# Editing a nanobody against a Lactobacillus Fido domain protein

The target is a Fido domain-containing protein from Lactobacillus.

Target sequence: MVNYLSEVDILTINARIIQREGEKHQVSHVRDAEALHFLIEQPKQISFGQELYPTFSSKAGILLIKLIKKHVFDDANKRTATIAFLLFLKRNSYHLKCSWKELADYTLSIAQVDDSELEYTDIYHWVSENIKK

Starting nanobody, numbered sequentially along the chain: QWQLVESGGGLVQAGGSLRLSCTASGFTSPPLLMGWYRQTAGNEREWVAFIDIKGNTDYADSVKGRFTISRDNAKNTVYLQMNSLKPEDTAVYYCATLGSYGGTYGFYWGQGTPVTVSS

Here is the predicted structure of the unmutated complex.
Amino acid sequence: MVNYLSEVDILTINARIIQREGEKHQVSHVRDAEALHFLIEQPKQISFGQELYPTFSSKAGILLIKLIKKHVFDDANKRTATIAFLLFLKRNSYHLKCSWKELADYTLSIAQVDDSELEYTDIYHWVSENIKK
Amino acid sequence: QWQLVESGGGLVQAGGSLRLSCTASGFTSPPLLMGWYRQTAGNEREWVAFIDIKGNTDYADSVKGRFTISRDNAKNTVYLQMNSLKPEDTAVYYCATLGSYGGTYGFYWGQGTPVTVSS
């Protein structure tokens, strides 16, 4: 069914980004291990017999949002979120319809807005319009 | 239909100043984020500055201390005050916004306003 990412996938992505692109002071280090655990499980959540994230776009969207907002790592959280999102698409036979630059720009814009101002369903809708199977 | 209308570009000598403006219209709610990107020939657009609806700002390192972004929420207008301009600031400047249209958040771009800084 849905091929979810693991904590190891996220850790590996962040480590490789720091190795390839990091400044000498940047480290691949988990700042918030509890947040990492919860964000991996969040797309799978069920309440009252119903999935909280019933569409693939909502699952991918909530993963992207939480990786941006939760500051799981000391460094490279936005780039980690972008690459994790792309890996999740690939594992589920989805392709991005926009460019990687457009995804990165969107991710940056979401990161700059206070979480309390965001309507998450509008983000899931953007995901649904920008992916294809 | 949404619109982003930029103005204020032009030719200026190095060390000079320009003020860009961009007015947003046709979005279903005030834009959550407004900002500026710039593009030189043959290169990808690069981010310059953002301002959110509460007035919080962020800037690219290359412009910090020289550029100031501000917004007027009543007019849905963002401004970029560019001071101490350098020839490397020569680019087409694009207004950008995270806006609500058609039941989704989109990242929308204006048509661009050219800025030339002569030495």

All structures and outcomes here are computed predictions, and none has been checked by experiment.

## CDR3 position 98 and CDR2 position 54

The first step makes L98Y in the starting nanobody, and the edit is predicted to be very damaging. The binder's L98, in CDR3, rests against Y106, S109 and I110 on a target helix. With tyrosine there, no reliable binding arrangement emerges, perhaps because a large ring with a polar tip suits this mostly nonpolar patch poorly. The starting sequence remains the template, meaning the best design so far, on which each new step is built and against which it is judged.

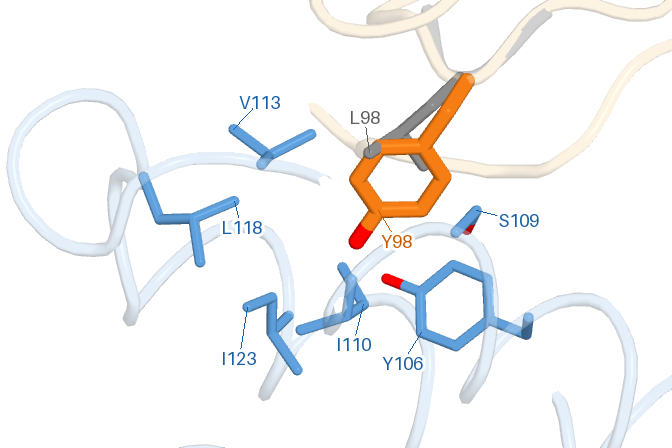
L98Y is overlaid on the template's pose near target Y106, S109 and I110, with the old side chain gray, the new one orange and target residues blue. Dashes in these pictures mark polar contacts in a single prediction; the text follows the consensus of the predictions, so the two can differ.

Next comes K54N in CDR2, and the modelled interaction gets much weaker. The lysine forms salt bridges with D114 and E117 in an acidic target loop, while the binder's own D52 sits close to D114. The variant cannot be placed with confidence, but losing the positive charge plausibly leaves those acids repelling each other without compensation. K54 stays.

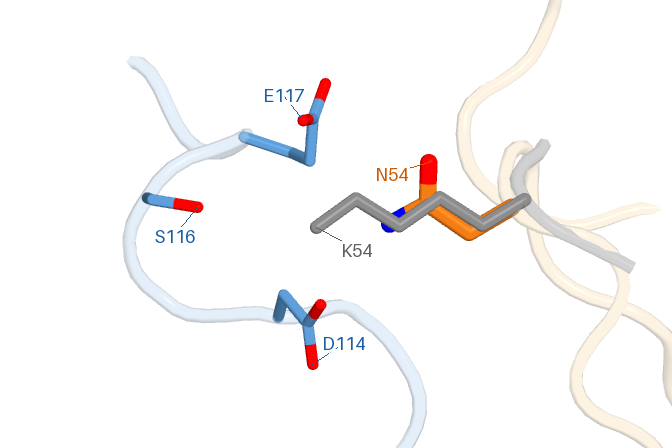
K54N is laid onto the template's pose beside target D114, S116 and E117.

L98V is predicted to destabilize the complex severely. Valine is hydrophobic like leucine, but it is shorter and branches closer to the backbone, so it may fail to reach target Y106, S109 and I110. The variant's pose is too uncertain to confirm this, and the template keeps its leucine.

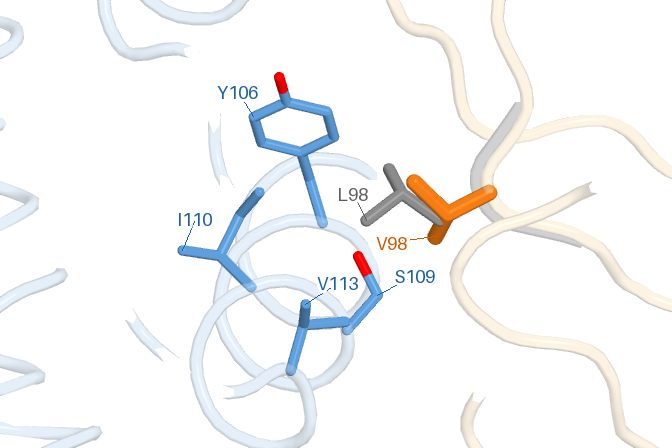
L98V is superimposed on the template's pose with target Y106, S109, I110 and V113.

## Around target Q112 and V113

The next step pairs L33D/F107G, a combination predicted to be highly damaging. In the template, L33 of CDR1 lies against target S109, Q112 and V113, and F107 of CDR3 covers target D105 and S109. One edit puts a charge where a nonpolar side chain was packed, and the other removes an aromatic ring altogether. Either could explain why no convincing complex forms in the model, and neither is kept.

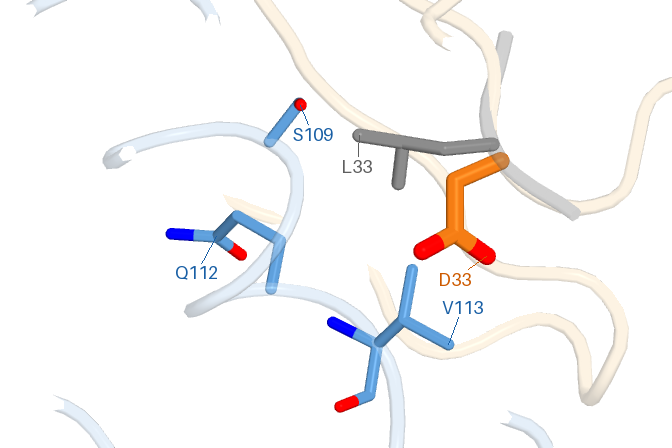
L33D is shown on the template's pose among target S109, Q112 and V113.

With D52T in CDR2, the modelled interaction gets stronger. The aspartate held a negative charge near target D114, whereas the neutral threonine only grazes target Q112 and V113. The gain comes even though the binder's K54 loses its salt bridge to D114, which suggests that relief from repulsion matters more than that contact. D52T joins the template.

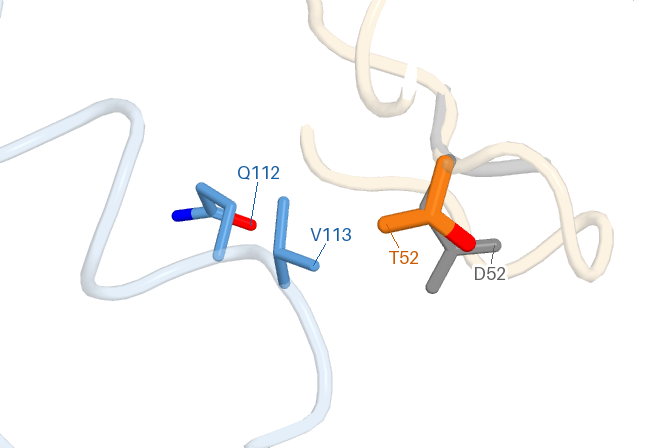
D52T appears next to target Q112 and V113.

L32I, in CDR1, is predicted to destabilize the complex and is set aside. Leucine and isoleucine both pack against target V113, so the contacts do not explain the difference.

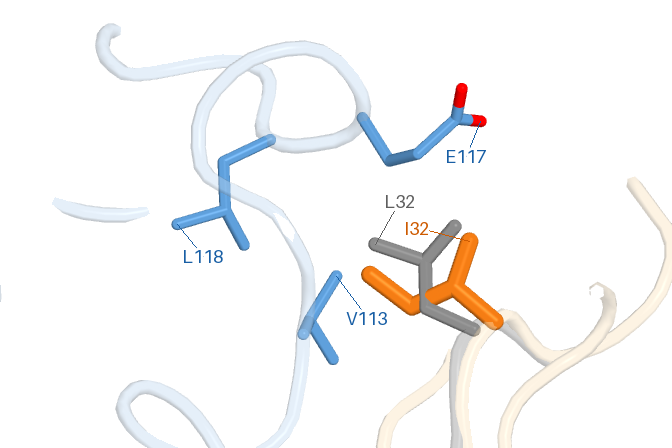
L32I is shown with target V113, E117 and L118.

## The hydrophobic contacts of CDR1 and CDR3

L98Y is tried again, now alongside T52, and is predicted to be very damaging. Leucine's packing against target Y106, S109 and I110 again gives way to an uncertain pose. Removing the charge conflict in CDR2 does not appear to make tyrosine any more acceptable here.

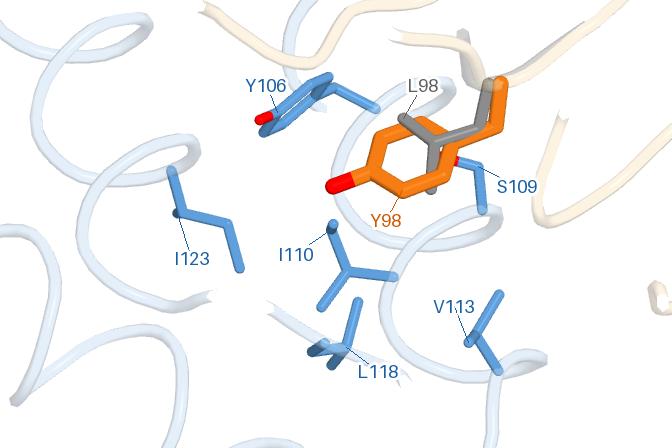
L98Y is overlaid on the template's pose near target Y106, I110, L118 and I123.

The pair L32I/G102S makes the modelled interaction far weaker. In the template, L32 meets target V113 and G102 of CDR3 just brushes target H125, but the variant has no dependable pose to compare. Since L32I alone does less harm, G102S probably adds to the damage, at least in this pairing. Glycine may permit a loop shape that serine disfavors.

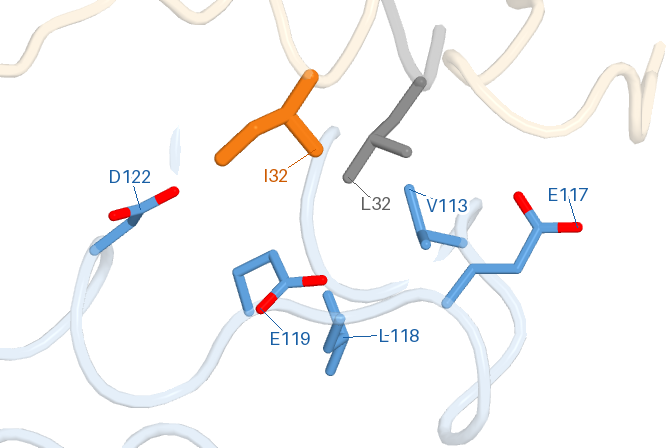
L32I is drawn with target V113, E117, L118, E119 and D122.

L32F is predicted to destabilize the complex greatly. The leucine sat against target V113, and with phenylalanine the binder's placement becomes unclear. Taken with the isoleucine result, this suggests that position 32 needs a particular shape as well as a hydrophobic side chain.

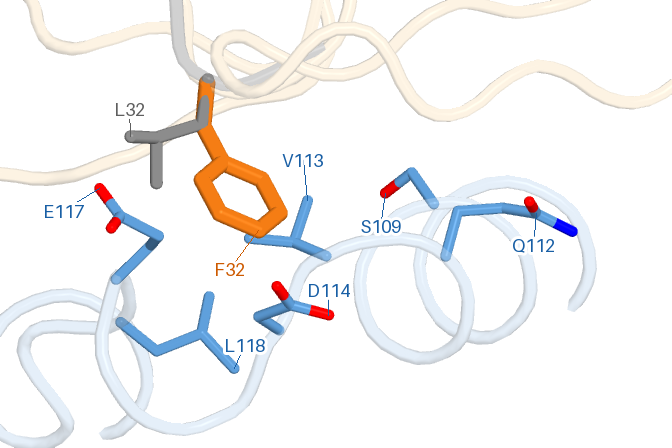
L32F is laid onto the template's pose near target Q112, V113, E117 and L118.

For L98Y/S100R, both in CDR3, the predicted effect is severely damaging. The template's L98 packs against target Y106, S109 and I110, and its S100 only skims target D122. The variant yields no trustworthy contacts. Because L98Y is already so harmful alone, this step says little about S100R. The template still carries only D52T.

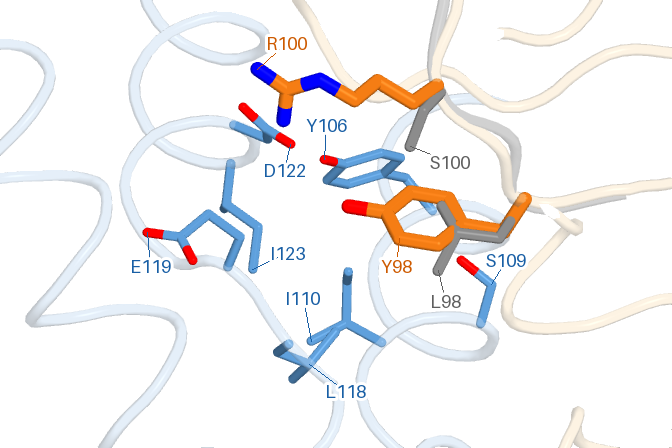
L98Y/S100R is superimposed on the template's pose with target Y106, S109, I110 and D122.

## CDR2 and the acidic target loop

K54N/T57I is predicted to be tolerated, with no clear gain or loss. The lysine's salt bridge to target E117 becomes a hydrogen bond from asparagine, which still packs against that residue. Nearby, the binder's N56 gains a hydrogen bond to target D114, and its T52 settles against target Q112 and V113, which may make up for the lost charge pair. Position 57 makes no consistent target contact with either side chain. Neither edit is carried forward.

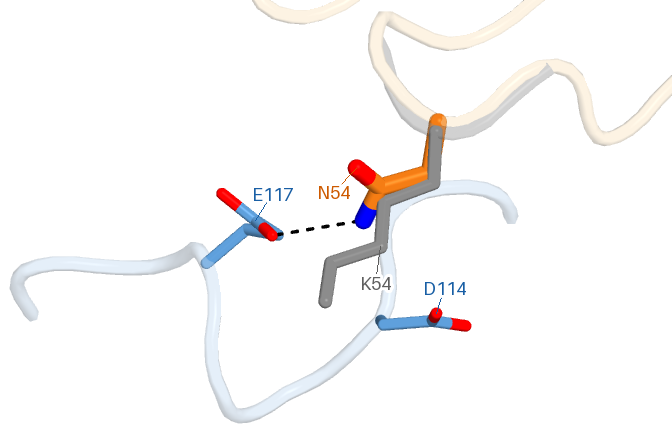
K54N, from the K54N/T57I variant, is shown with target D114 and E117.

K54N alone leaves the modelled interaction about as strong as before. Here the asparagine makes only glancing contact with target D114 and E117, while the binder's T52 gains packing against target Q112. The same edit was predicted to be very damaging when position 52 was aspartate, so the lysine's charge probably matters most when there is a neighboring acid to offset. With nothing gained, the template retains K54.

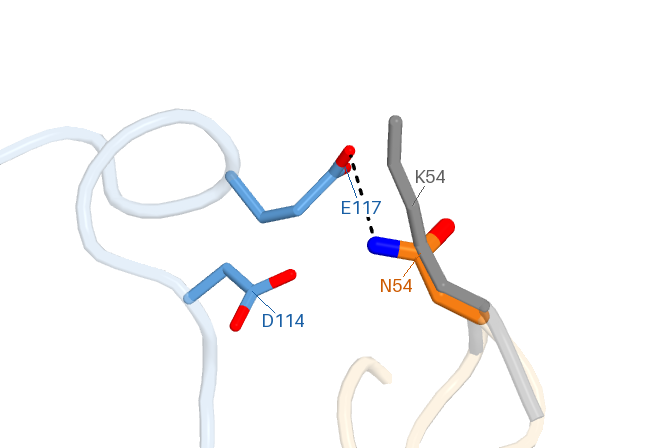
The single edit K54N is shown beside target D114 and E117.

## CDR3 and CDR1 along the target helices

L98F/G103K is predicted to be tolerated, leaving the design roughly level with the template. Phenylalanine keeps the packing against target Y106 and S109 and trades I110 for V113. At position 103, glycine's backbone hydrogen bond to target H125 is lost, and lysine only lightly touches target D122 and H125. The contrast with L98Y hints that tyrosine's hydroxyl is more troublesome than its ring, although the two edits here could be offsetting each other. The template is unchanged.

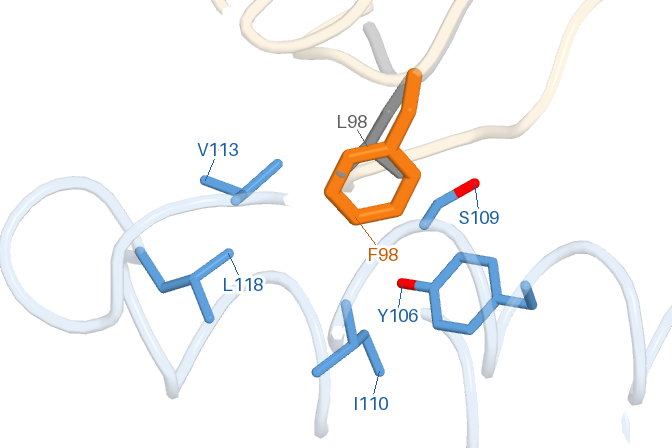
L98F is drawn among target Y106, S109, I110, V113 and L118.

With Y105R, the modelled interaction weakens drastically. The binder's Y105 nestles among target Y106, L118, E119, D122 and I123. Its side chain hydrogen-bonds to the backbone of E119, and its own backbone bonds to Y106 and to the backbone of D122. The arginine variant has no credible pose, probably because a flexible, charged chain cannot replace a flat ring with a well-placed hydroxyl. Y105 stays.

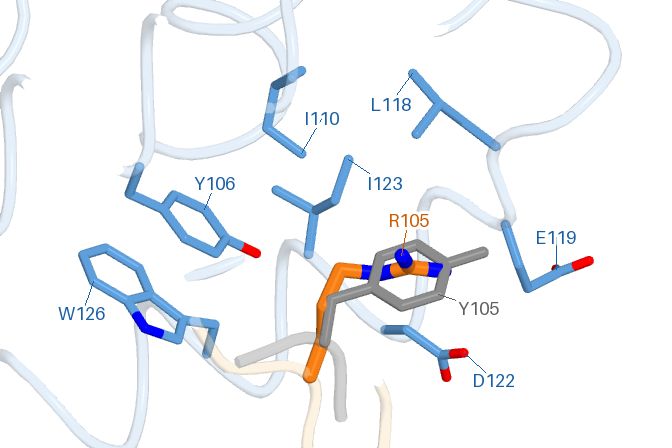
Y105R is overlaid on the template's pose among target Y106, L118, E119, D122 and I123.

T104S/F107L is predicted to be advantageous. Like threonine, S104 lies against target H125 and hydrogen-bonds to the backbone of W126, but it exchanges a bond to the D122 backbone for one to E129. L107 keeps the contact with target D105 and gives up S109, while the binder's framework residue E44 comes to rest against target K101. The smaller side chains may let the binder sit more comfortably, though neither edit can be credited separately. Both enter the template.

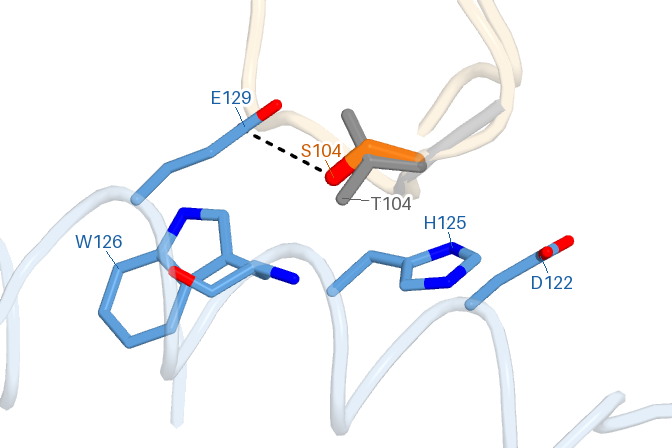
T104S is shown with target D122, H125, W126 and E129.

L33V/S100R is predicted to stabilize the complex substantially. Where serine hardly reached target D122, R100 packs against it and forms a salt bridge. V33 draws back from target S109, Q112 and V113, keeping only faint contact. Elsewhere in the binder, T52 gains packing against target Q112, and S104 loses its hydrogen bond to target E129. The new salt bridge is a plausible source of the gain, but neither edit is tested alone, and a smaller residue at position 33 could also help. Both are kept.

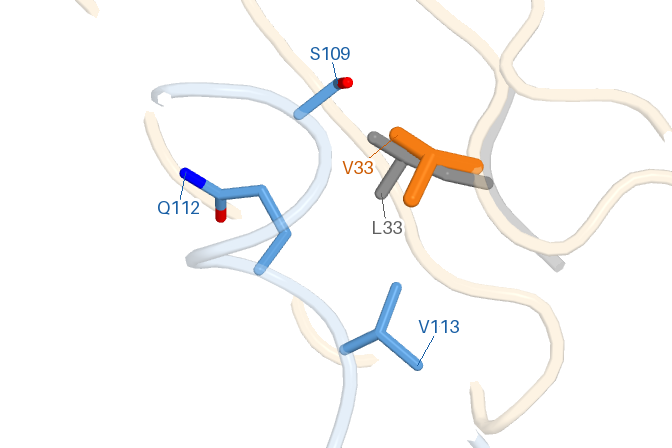
L33V appears beside target S109, Q112 and V113.

## The whole interface

The best design overall carries L33V/D52T/S100R/T104S/F107L. Its modelled interaction is much stronger than that of the starting nanobody, and its interface is predicted with confidence.

Final sequence: QWQLVESGGGLVQAGGSLRLSCTASGFTSPPLVMGWYRQTAGNEREWVAFITIKGNTDYADSVKGRFTISRDNAKNTVYLQMNSLKPEDTAVYYCATLGRYGGSYGLYWGQGTPVTVSS

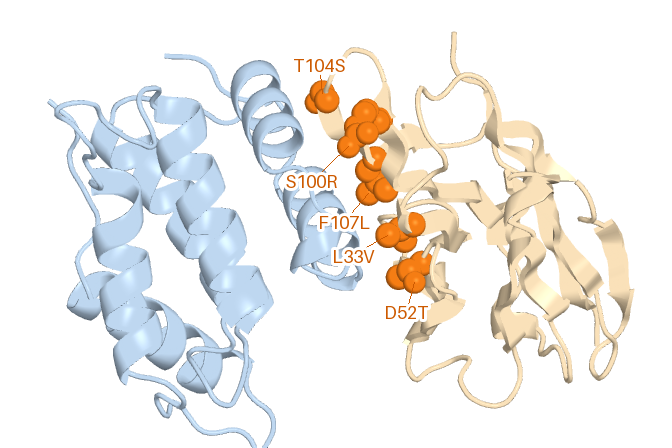
The final complex shows the target in pale blue and the binder in pale orange, with side chains that differ from the start as orange spheres.

The predictions favor a binder whose CDR3 fits closely against the target's helices. They favor tyrosine at 105, packed among target L118, E119, D122 and I123, and leucine at 98, against target S109 and I110. Phenylalanine at 98 is tolerated in the one pairing tried. In CDR1, leucine at 32 is the preferred partner for target V113. Arginine at 100, paired with target D122, is favored together with valine at 33. So is serine at 104, bonding to the backbone of target D122 and W126, together with leucine at 107.

In CDR2, the predictions favor a neutral threonine at 52 near the acidic target loop. The binder's K54 bridges to target D114 and E117 in the final model, although asparagine is tolerated there once D52 is gone. The binder's Y37, R45, W47, F50 and D58 complete the interface along target K101, D105, L108 and Q112, but no step tests alternatives to them.

The predictions argue against an acid at binder position 52, tyrosine or valine at 98, isoleucine or phenylalanine at 32, and arginine at 105. They also disfavor the L33D/F107G pair and, less certainly, serine in place of G102.